User: The target is the protein component of ribonuclease P from Clostridioides difficile, and the binder is a nanobody. Where do they meet?

Target sequence: MDFNRTKGLKKDSDFRKVYKHGKSFANKYLVIYILKNKSDYSRVGISVSKKVGKAITRNRVRRLIKEAYRLNIDEKIKPGYDIVFIARVSSKDATFKDIDKSIKNLVKRTDISI

Starting nanobody: QLQLVESGGGLVQAGGSLRLSCTASGSAYRMGWFRQGPGKEREFVAYINVGDGTTYYADSVKGRFTISRDNAKNTLYLQMNSLKSEDTAVYYCAARRGPRDYERVWGKGTRVTVSS

Co-folded model of the target and the binder:
Amino acid sequence: MDFNRTKGLKKDSDFRKVYKHGKSFANKYLVIYILKNKSDYSRVGISVSKKVGKAITRNRVRRLIKEAYRLNIDEKIKPGYDIVFIARVSSKDATFKDIDKSIKNLVKRTDISI
Amino acid sequence: QLQLVESGGGLVQAGGSLRLSCTASGSAYRMGWFRQGPGKEREFVAYINVGDGTTYYADSVKGRFTISRDNAKNTLYLQMNSLKSEDTAVYYCAARRGPRDYERVWGKGTRVTVSS
């Protein structure tokens, strides 16, 4: 899904490049991977571990991350980064407030904010 | 159909200045410059958002290059100062038509050569 300032990351090969070459930070609920690109916009991907639960649970967690990103992160991201968020198993019972705090914390530990 | 025409490329000594121009035949959301040096991939240089005038620069050109736009002439400029040999490239004007339209319209490019 595309946001106002970031494009959705779709290709498996692009995810693999980010995992292989990117910097990472983690907290209780999420891992962030970041990798510089040479574009005039950033891209973002979301991966939810199968350990989080069944498809219904994984889809709910994915929606929480998308919404927190859309509301609080997208408008603040510098161009030129490929970004992946991974939901950890602990996110299966996370509220929106939990995910929102987690994503803000991770982004703050990086240099990708305007 | 949106079309972009660049001009202003040339040969310049290191430390010198050059101004590139790009005239657009229609409306855009964002206009900018990319460049491709010999044997390198095309890379972002600078952009300006047409609506609010917000600009952004690649780190390698920040402080040396200034992007601007003349709304009346529908023309984009790149003022390049303190030029270095690594700035040698074909410079491409690029435009996006909307905030969620990530496909770019490209110009044909204008060559900039910076001599030592």

Model: The site is made of target loops: D2 to K7, K38 to Y41, and K78 with P79. Numbering runs sequentially along each chain, without an antibody scheme. Initially, binder Y102 lies against the first stretch, binder R30, F34, E43, F44 and R104 meet the second, and binder Y47 and Y56 rest on target P79. All structures and binding verdicts here are predictions from a modeled interface, not measurements.

User: The first trial changes the binder from P to N at position 99, R to T at 100 and Y to M at 102. What happens?

Model: Predicted affinity falls sharply. Originally, R100 hydrogen-bonds to target N4, while Y102 sits against target D2, T6, K7 and Y41 and hydrogen-bonds to the backbone of F3 and T6. The variant cannot be placed reliably, so its contacts are unknown. The starting design remains the incumbent, the best so far.

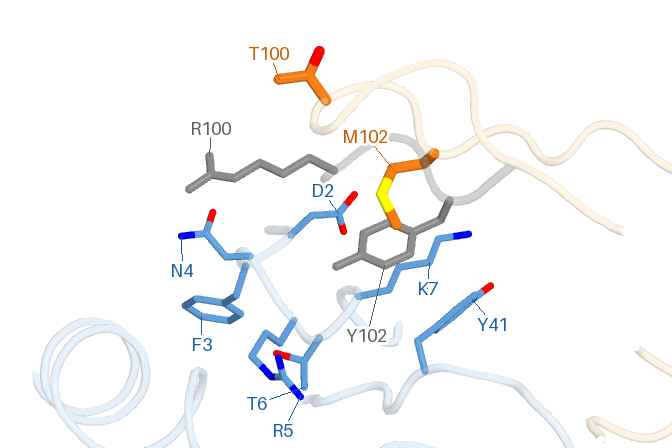
Y to M at 102 and R to T at 100, overlaid on the earlier pose near target F3, N4 and T6, with old side chains gray, new ones orange and target residues blue. Throughout, dashed lines are the polar contacts of just the one model drawn; some don't hold up in repeat predictions, and the text doesn't count them.

User: What about G to S at position 98, E to D at 103 and R to H at 104?

Model: This is a far better predicted binder and becomes the incumbent. R104 has a hydrogen bond to target S39 and a salt bridge to D40; H104 instead hydrogen-bonds to D40 and leans on target Y41. Binder R96 gains a salt bridge to D40, and binder F34 reaches S39. The compact ring may fit this loop better, but the edits are not separated, even though positions 98 and 103 make no lasting contact.

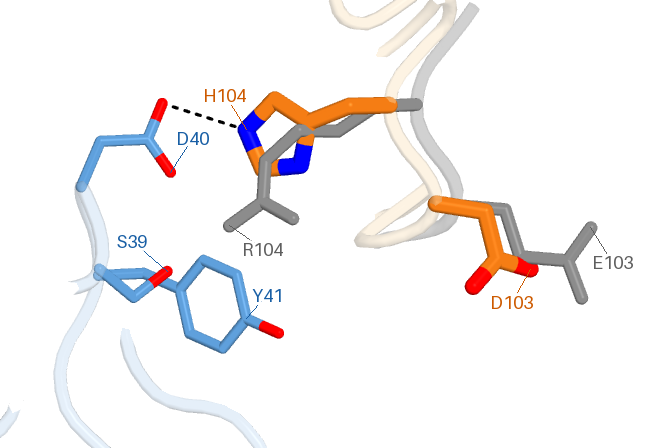
R to H at 104 and E to D at 103, with target S39, D40 and Y41.

User: And R to A at position 30, P to L at 99 and R to Y at 100?

Model: These edits are predicted to be very harmful. They remove R30's salt bridge and backbone hydrogen bond with target D40, R100's bond to target N4, and a proline that brushes N4. No dependable pose emerges.

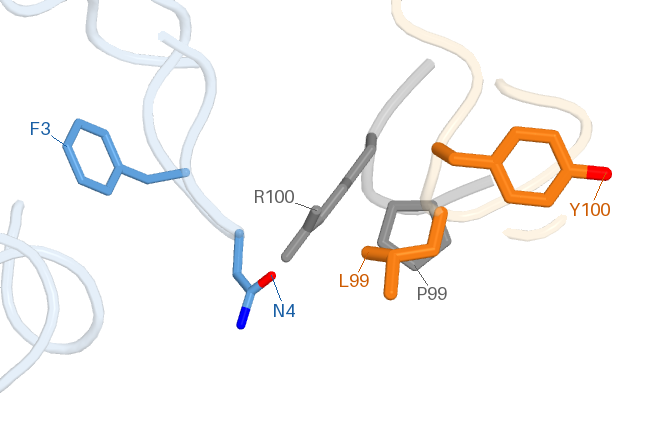
R to Y at 100 and P to L at 99, overlaid on the earlier pose near target F3 and N4.

User: How do R to P at position 100, Y to L at 102 and H to R at 104 fare?

Model: The variant is predicted to bind far worse, and its placement is uncertain. Proline cannot reproduce R100's side-chain bond to target N4, leucine lacks the ring and hydroxyl that Y102 presents near target F3 and T6, and the histidine beside target Y41 is gone.

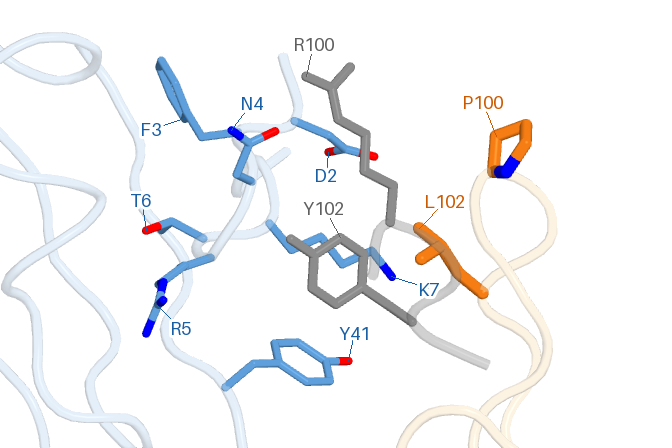
Y to L at 102 and R to P at 100, overlaid on the earlier pose near target N4, T6 and Y41.

User: Suppose R to P at position 100 and Y to L at 102 come with T to K at 55 instead?

Model: Predicted affinity again drops steeply, with no reliable pose. T55 has no lasting target contact and H104 is retained, so suspicion falls on the two repeated edits, which face target D2 to K7.

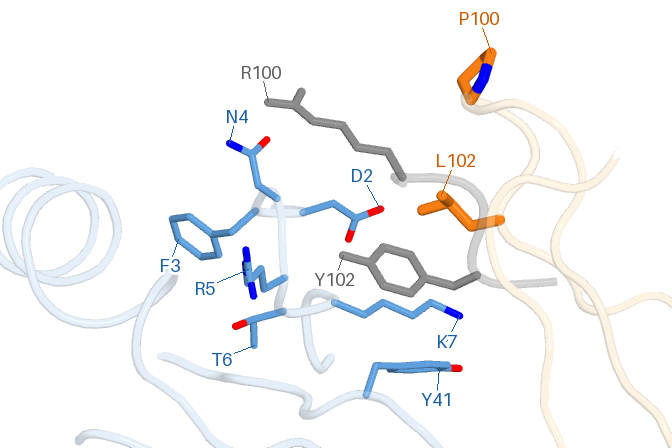
Y to L at 102 and R to P at 100, overlaid on the earlier pose beside target D2 to K7.

User: What follows from Y to W at position 29, D to N at 101 and D to E at 103?

Model: They are predicted to improve binding, and all three enter the incumbent. W29 grazes target R5, whereas Y29 has no steady partner; positions 101 and 103 stay out of contact. Binder Y47 gains contact with target D40 and binder R100 bonds to the backbone of target D2, while binder F34 leaves target S39. The benefit may be indirect, through loop shape.

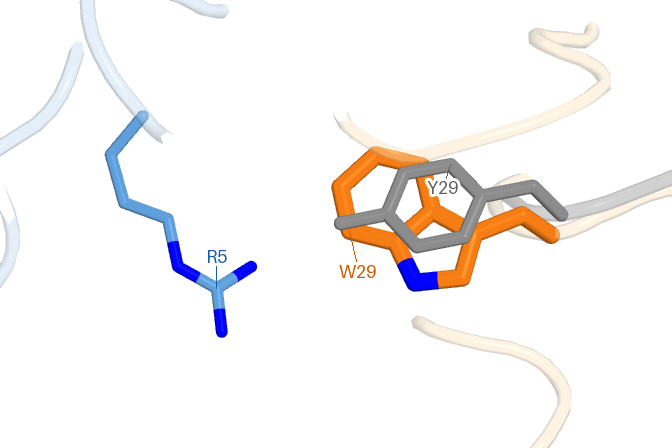
Y to W at 29, with target R5.

User: What of R to Y at position 30, R to S at 100 and Y to I at 102?

Model: That makes a much poorer predicted binder, without a trustworthy pose. It gives up R30's bonds to target D40, R100's to target D2 and Y102's to target F3 and T6, plausibly loosening both loops at once.

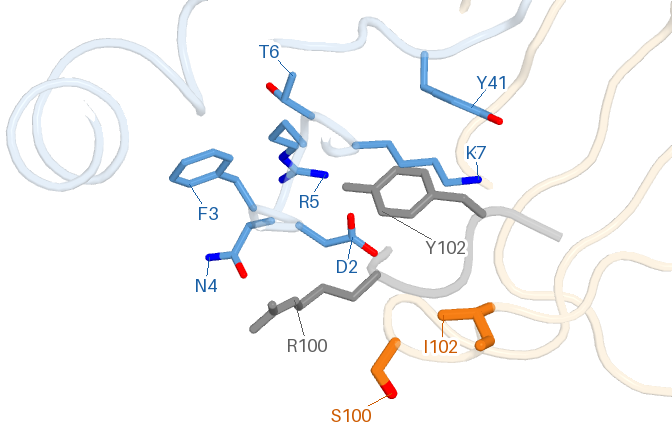
Y to I at 102 and R to S at 100, overlaid on the earlier pose near target D2, F3 and T6.

User: And W to Y at position 29, Y to F at 102 and H to R at 104?

Model: Predicted affinity falls a long way. F102 keeps tyrosine's packing but loses the hydrogen bonds to the backbone of target F3 and T6, suggesting that the hydroxyl matters. R104 bonds to target S39 and D40, while binder R30 loses its D40 salt bridge and sits near the like-charged target R5. Position 29 also loses its light touch on R5, so no single edit can be blamed.

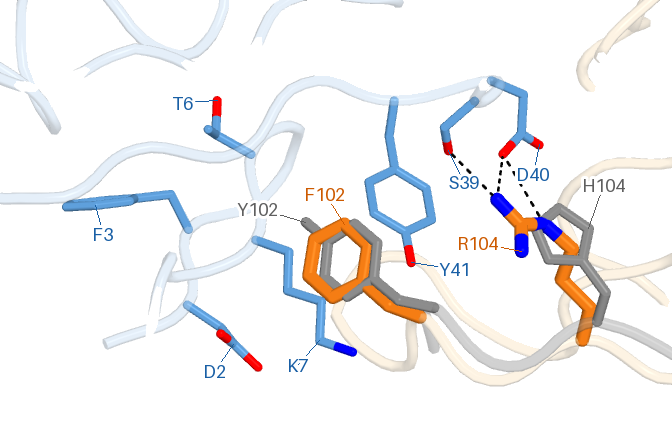
Y to F at 102 and H to R at 104, with target F3, T6, S39 and D40.

User: How about R to N at position 30, R to F at 96 and H to Y at 104?

Model: Together they are predicted to impair binding severely, leaving no convincing pose. R30 and H104 bond to target D40, and R96 lies lightly against it. Removing two positive charges around this acidic residue is a plausible cause.

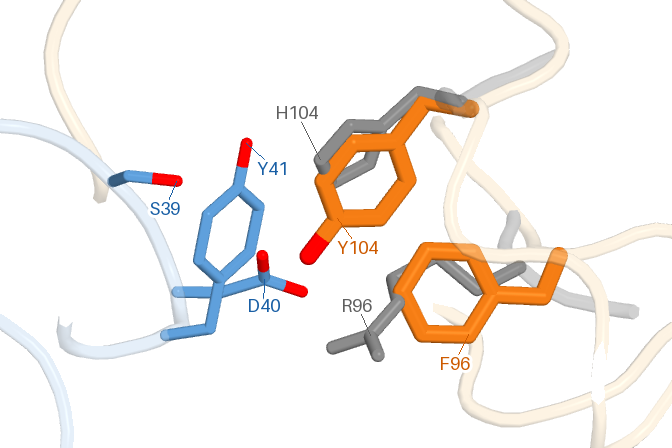
H to Y at 104 and R to F at 96, overlaid on the earlier pose near target S39, D40 and Y41.

User: What do P to L at position 99, Y to L at 102 and H to R at 104 do?

Model: The design is predicted to bind much worse, and its new contacts are uncertain. It replaces both rings that meet target Y41. P99 only skims target N4 and R5, but proline's rigidity may help position those rings.

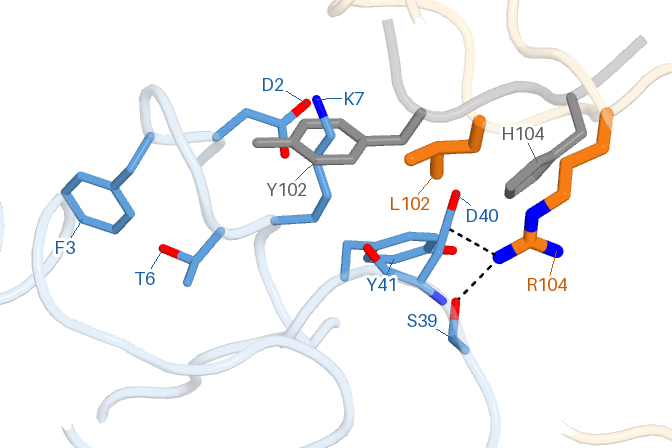
Y to L at 102 and H to R at 104, with target T6, D40 and Y41.

User: And Y to E at position 56, Y to H at 102 and H to Y at 104?

Model: This trial is predicted to be strongly harmful, with no reliable placement. Glutamate seems a poor substitute for Y56's ring against nonpolar target P79. Histidine at 102 may be too short to reach the target backbone, and tyrosine at 104 adds bulk beside target D40.

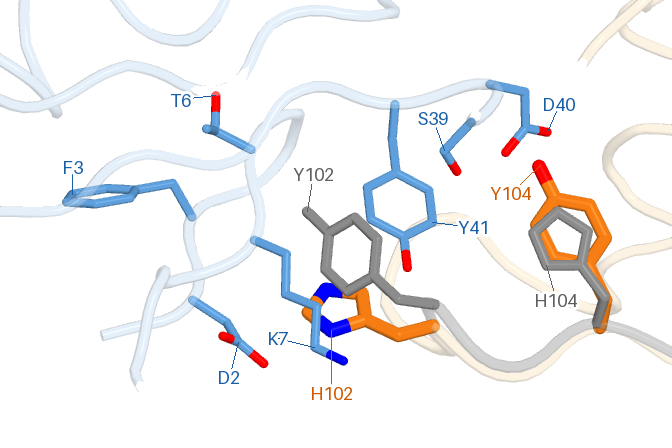
Y to H at 102 and H to Y at 104, overlaid on the earlier pose near target T6, D40 and Y41.

User: What happens with R to N at position 30, P to Q at 99 and H to N at 104?

Model: Predicted affinity falls heavily, and the pose is unresolved although Y102 remains. Asparagine can hydrogen-bond, but offers neither R30's charge for target D40 nor H104's ring for target Y41. Losing P99 may also loosen the binder's loop.

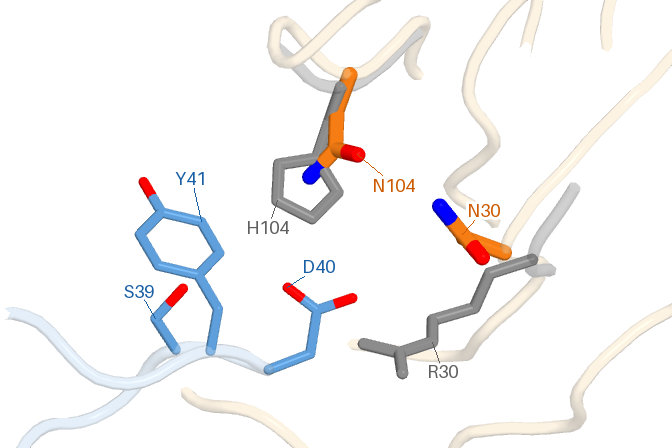
H to N at 104 and R to N at 30, overlaid on the earlier pose near target D40 and Y41.

User: How do Y to E at position 56, R to L at 96 and Y to I at 102 compare?

Model: They give a far poorer predicted binder that cannot be confidently positioned. The replaced residues span all three target stretches: Y56 meets P79, R96 brushes D40 and Y41, and Y102 bonds to F3 and T6. Any of these losses could contribute.

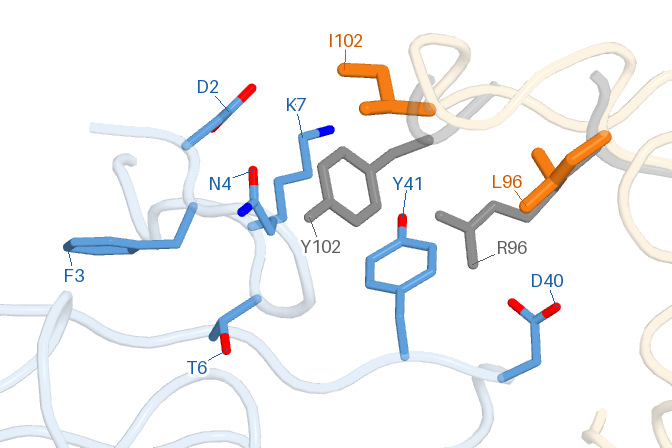
Y to I at 102 and R to L at 96, overlaid on the earlier pose near target T6, D40 and Y41.

User: What about W to Y at position 29, S to G at 98 and H to Y at 104?

Model: These are predicted to impair binding greatly. Y104 keeps histidine's hydrogen bond to target D40 and its contact with target Y41, and also presses against D40. Position 29 no longer grazes target R5, and binder Y102 loses its packing against target T6. Such modest changes do not explain so large a fall.

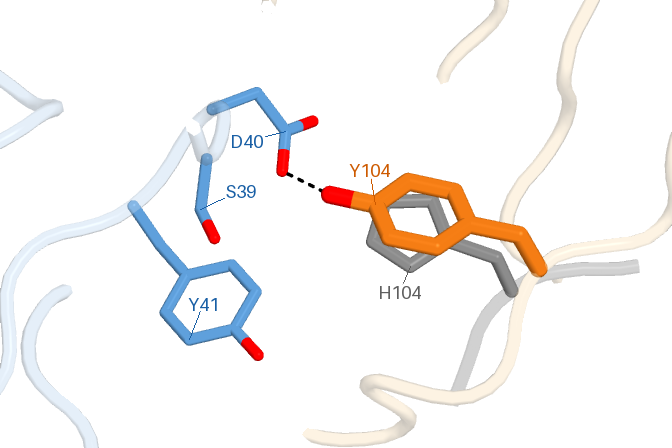
H to Y at 104, with target S39, D40 and Y41.

User: And R to N at position 30, Y to N at 47 and R to I at 100?

Model: The variant is predicted to bind worse. N30 loses arginine's hold on target D40, and N47 only brushes D40, where tyrosine covers both it and target P79. I100 rests against target N4 instead of bonding to target D2. A pose survives, so neither arginine seems strictly required for docking.

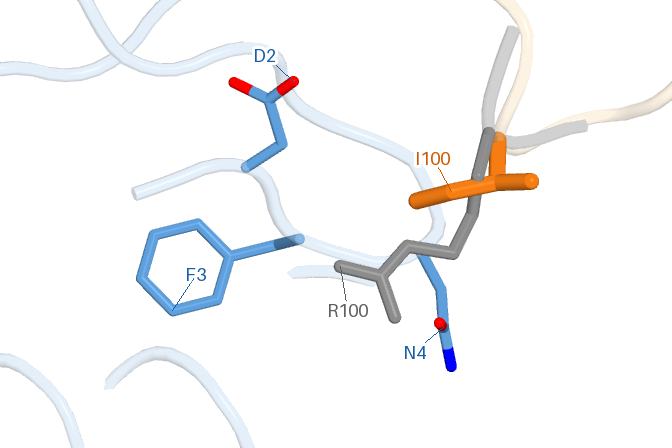
R to I at 100, with target D2, F3 and N4.

User: What comes of Y to N at position 47, R to M at 96 and P to L at 99?

Model: Predicted affinity falls sharply, and no pose is dependable. Y47's packing against target D40 and P79 is removed, but the previous trial keeps a pose with that same edit. This hints that R96 or P99 matters more than its light contacts suggest.

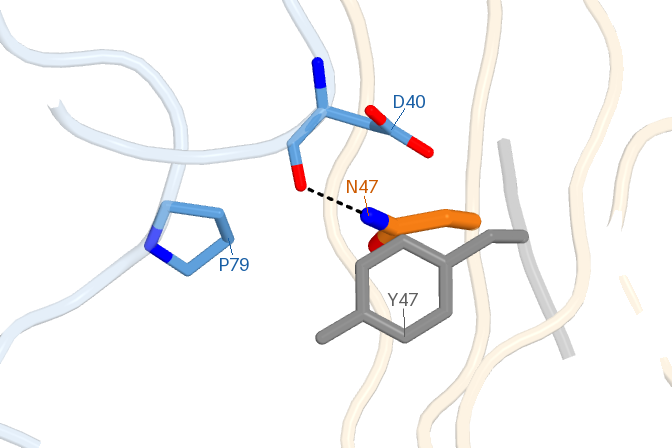
Y to N at 47, with target D40 and P79.

User: Which design is best overall?

Model: The incumbent from the sixth trial, a far better predicted binder than the start, with a moderately confident interface. It carries Y to W at position 29, G to S at 98, D to N at 101 and R to H at 104; position 103 is back to E.

Final nanobody: QLQLVESGGGLVQAGGSLRLSCTASGSAWRMGWFRQGPGKEREFVAYINVGDGTTYYADSVKGRFTISRDNAKNTLYLQMNSLKSEDTAVYYCAARRSPRNYEHVWGKGTRVTVSS

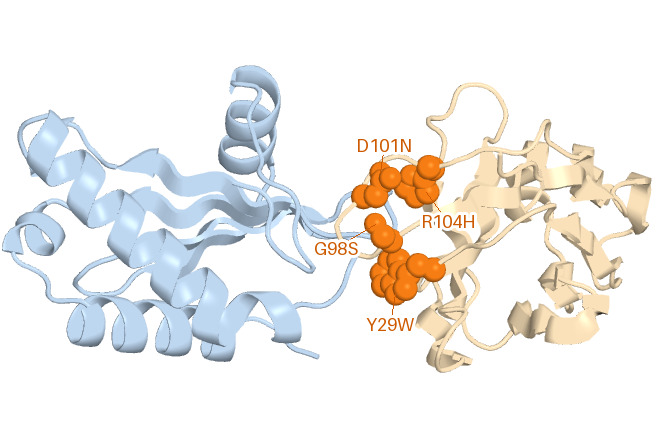
The final complex, with the target pale blue, the binder pale orange and side chains that differ from the start as orange spheres.

User: What does this target want from a binder?

Model: The predictions favor tyrosine at binder position 102, with a ring to lie against target D2, R5, T6, K7 and Y41 and a hydroxyl for hydrogen bonding. Around target D40, they favor a positive charge at binder position 30 and a compact histidine at 104. Binder F34, F44, Y47 and Y56 supply aromatic packing across target S39, D40 and P79, while binder F44 and R100 bond to the backbone of target K38 and D2, respectively.

They disfavor replacing binder Y102, even with phenylalanine, exchanging H104 for arginine, tyrosine or asparagine, putting N at 47 or E at 56, and disturbing R96 or P99. Because every trial combines edits, each single-position preference remains an inference.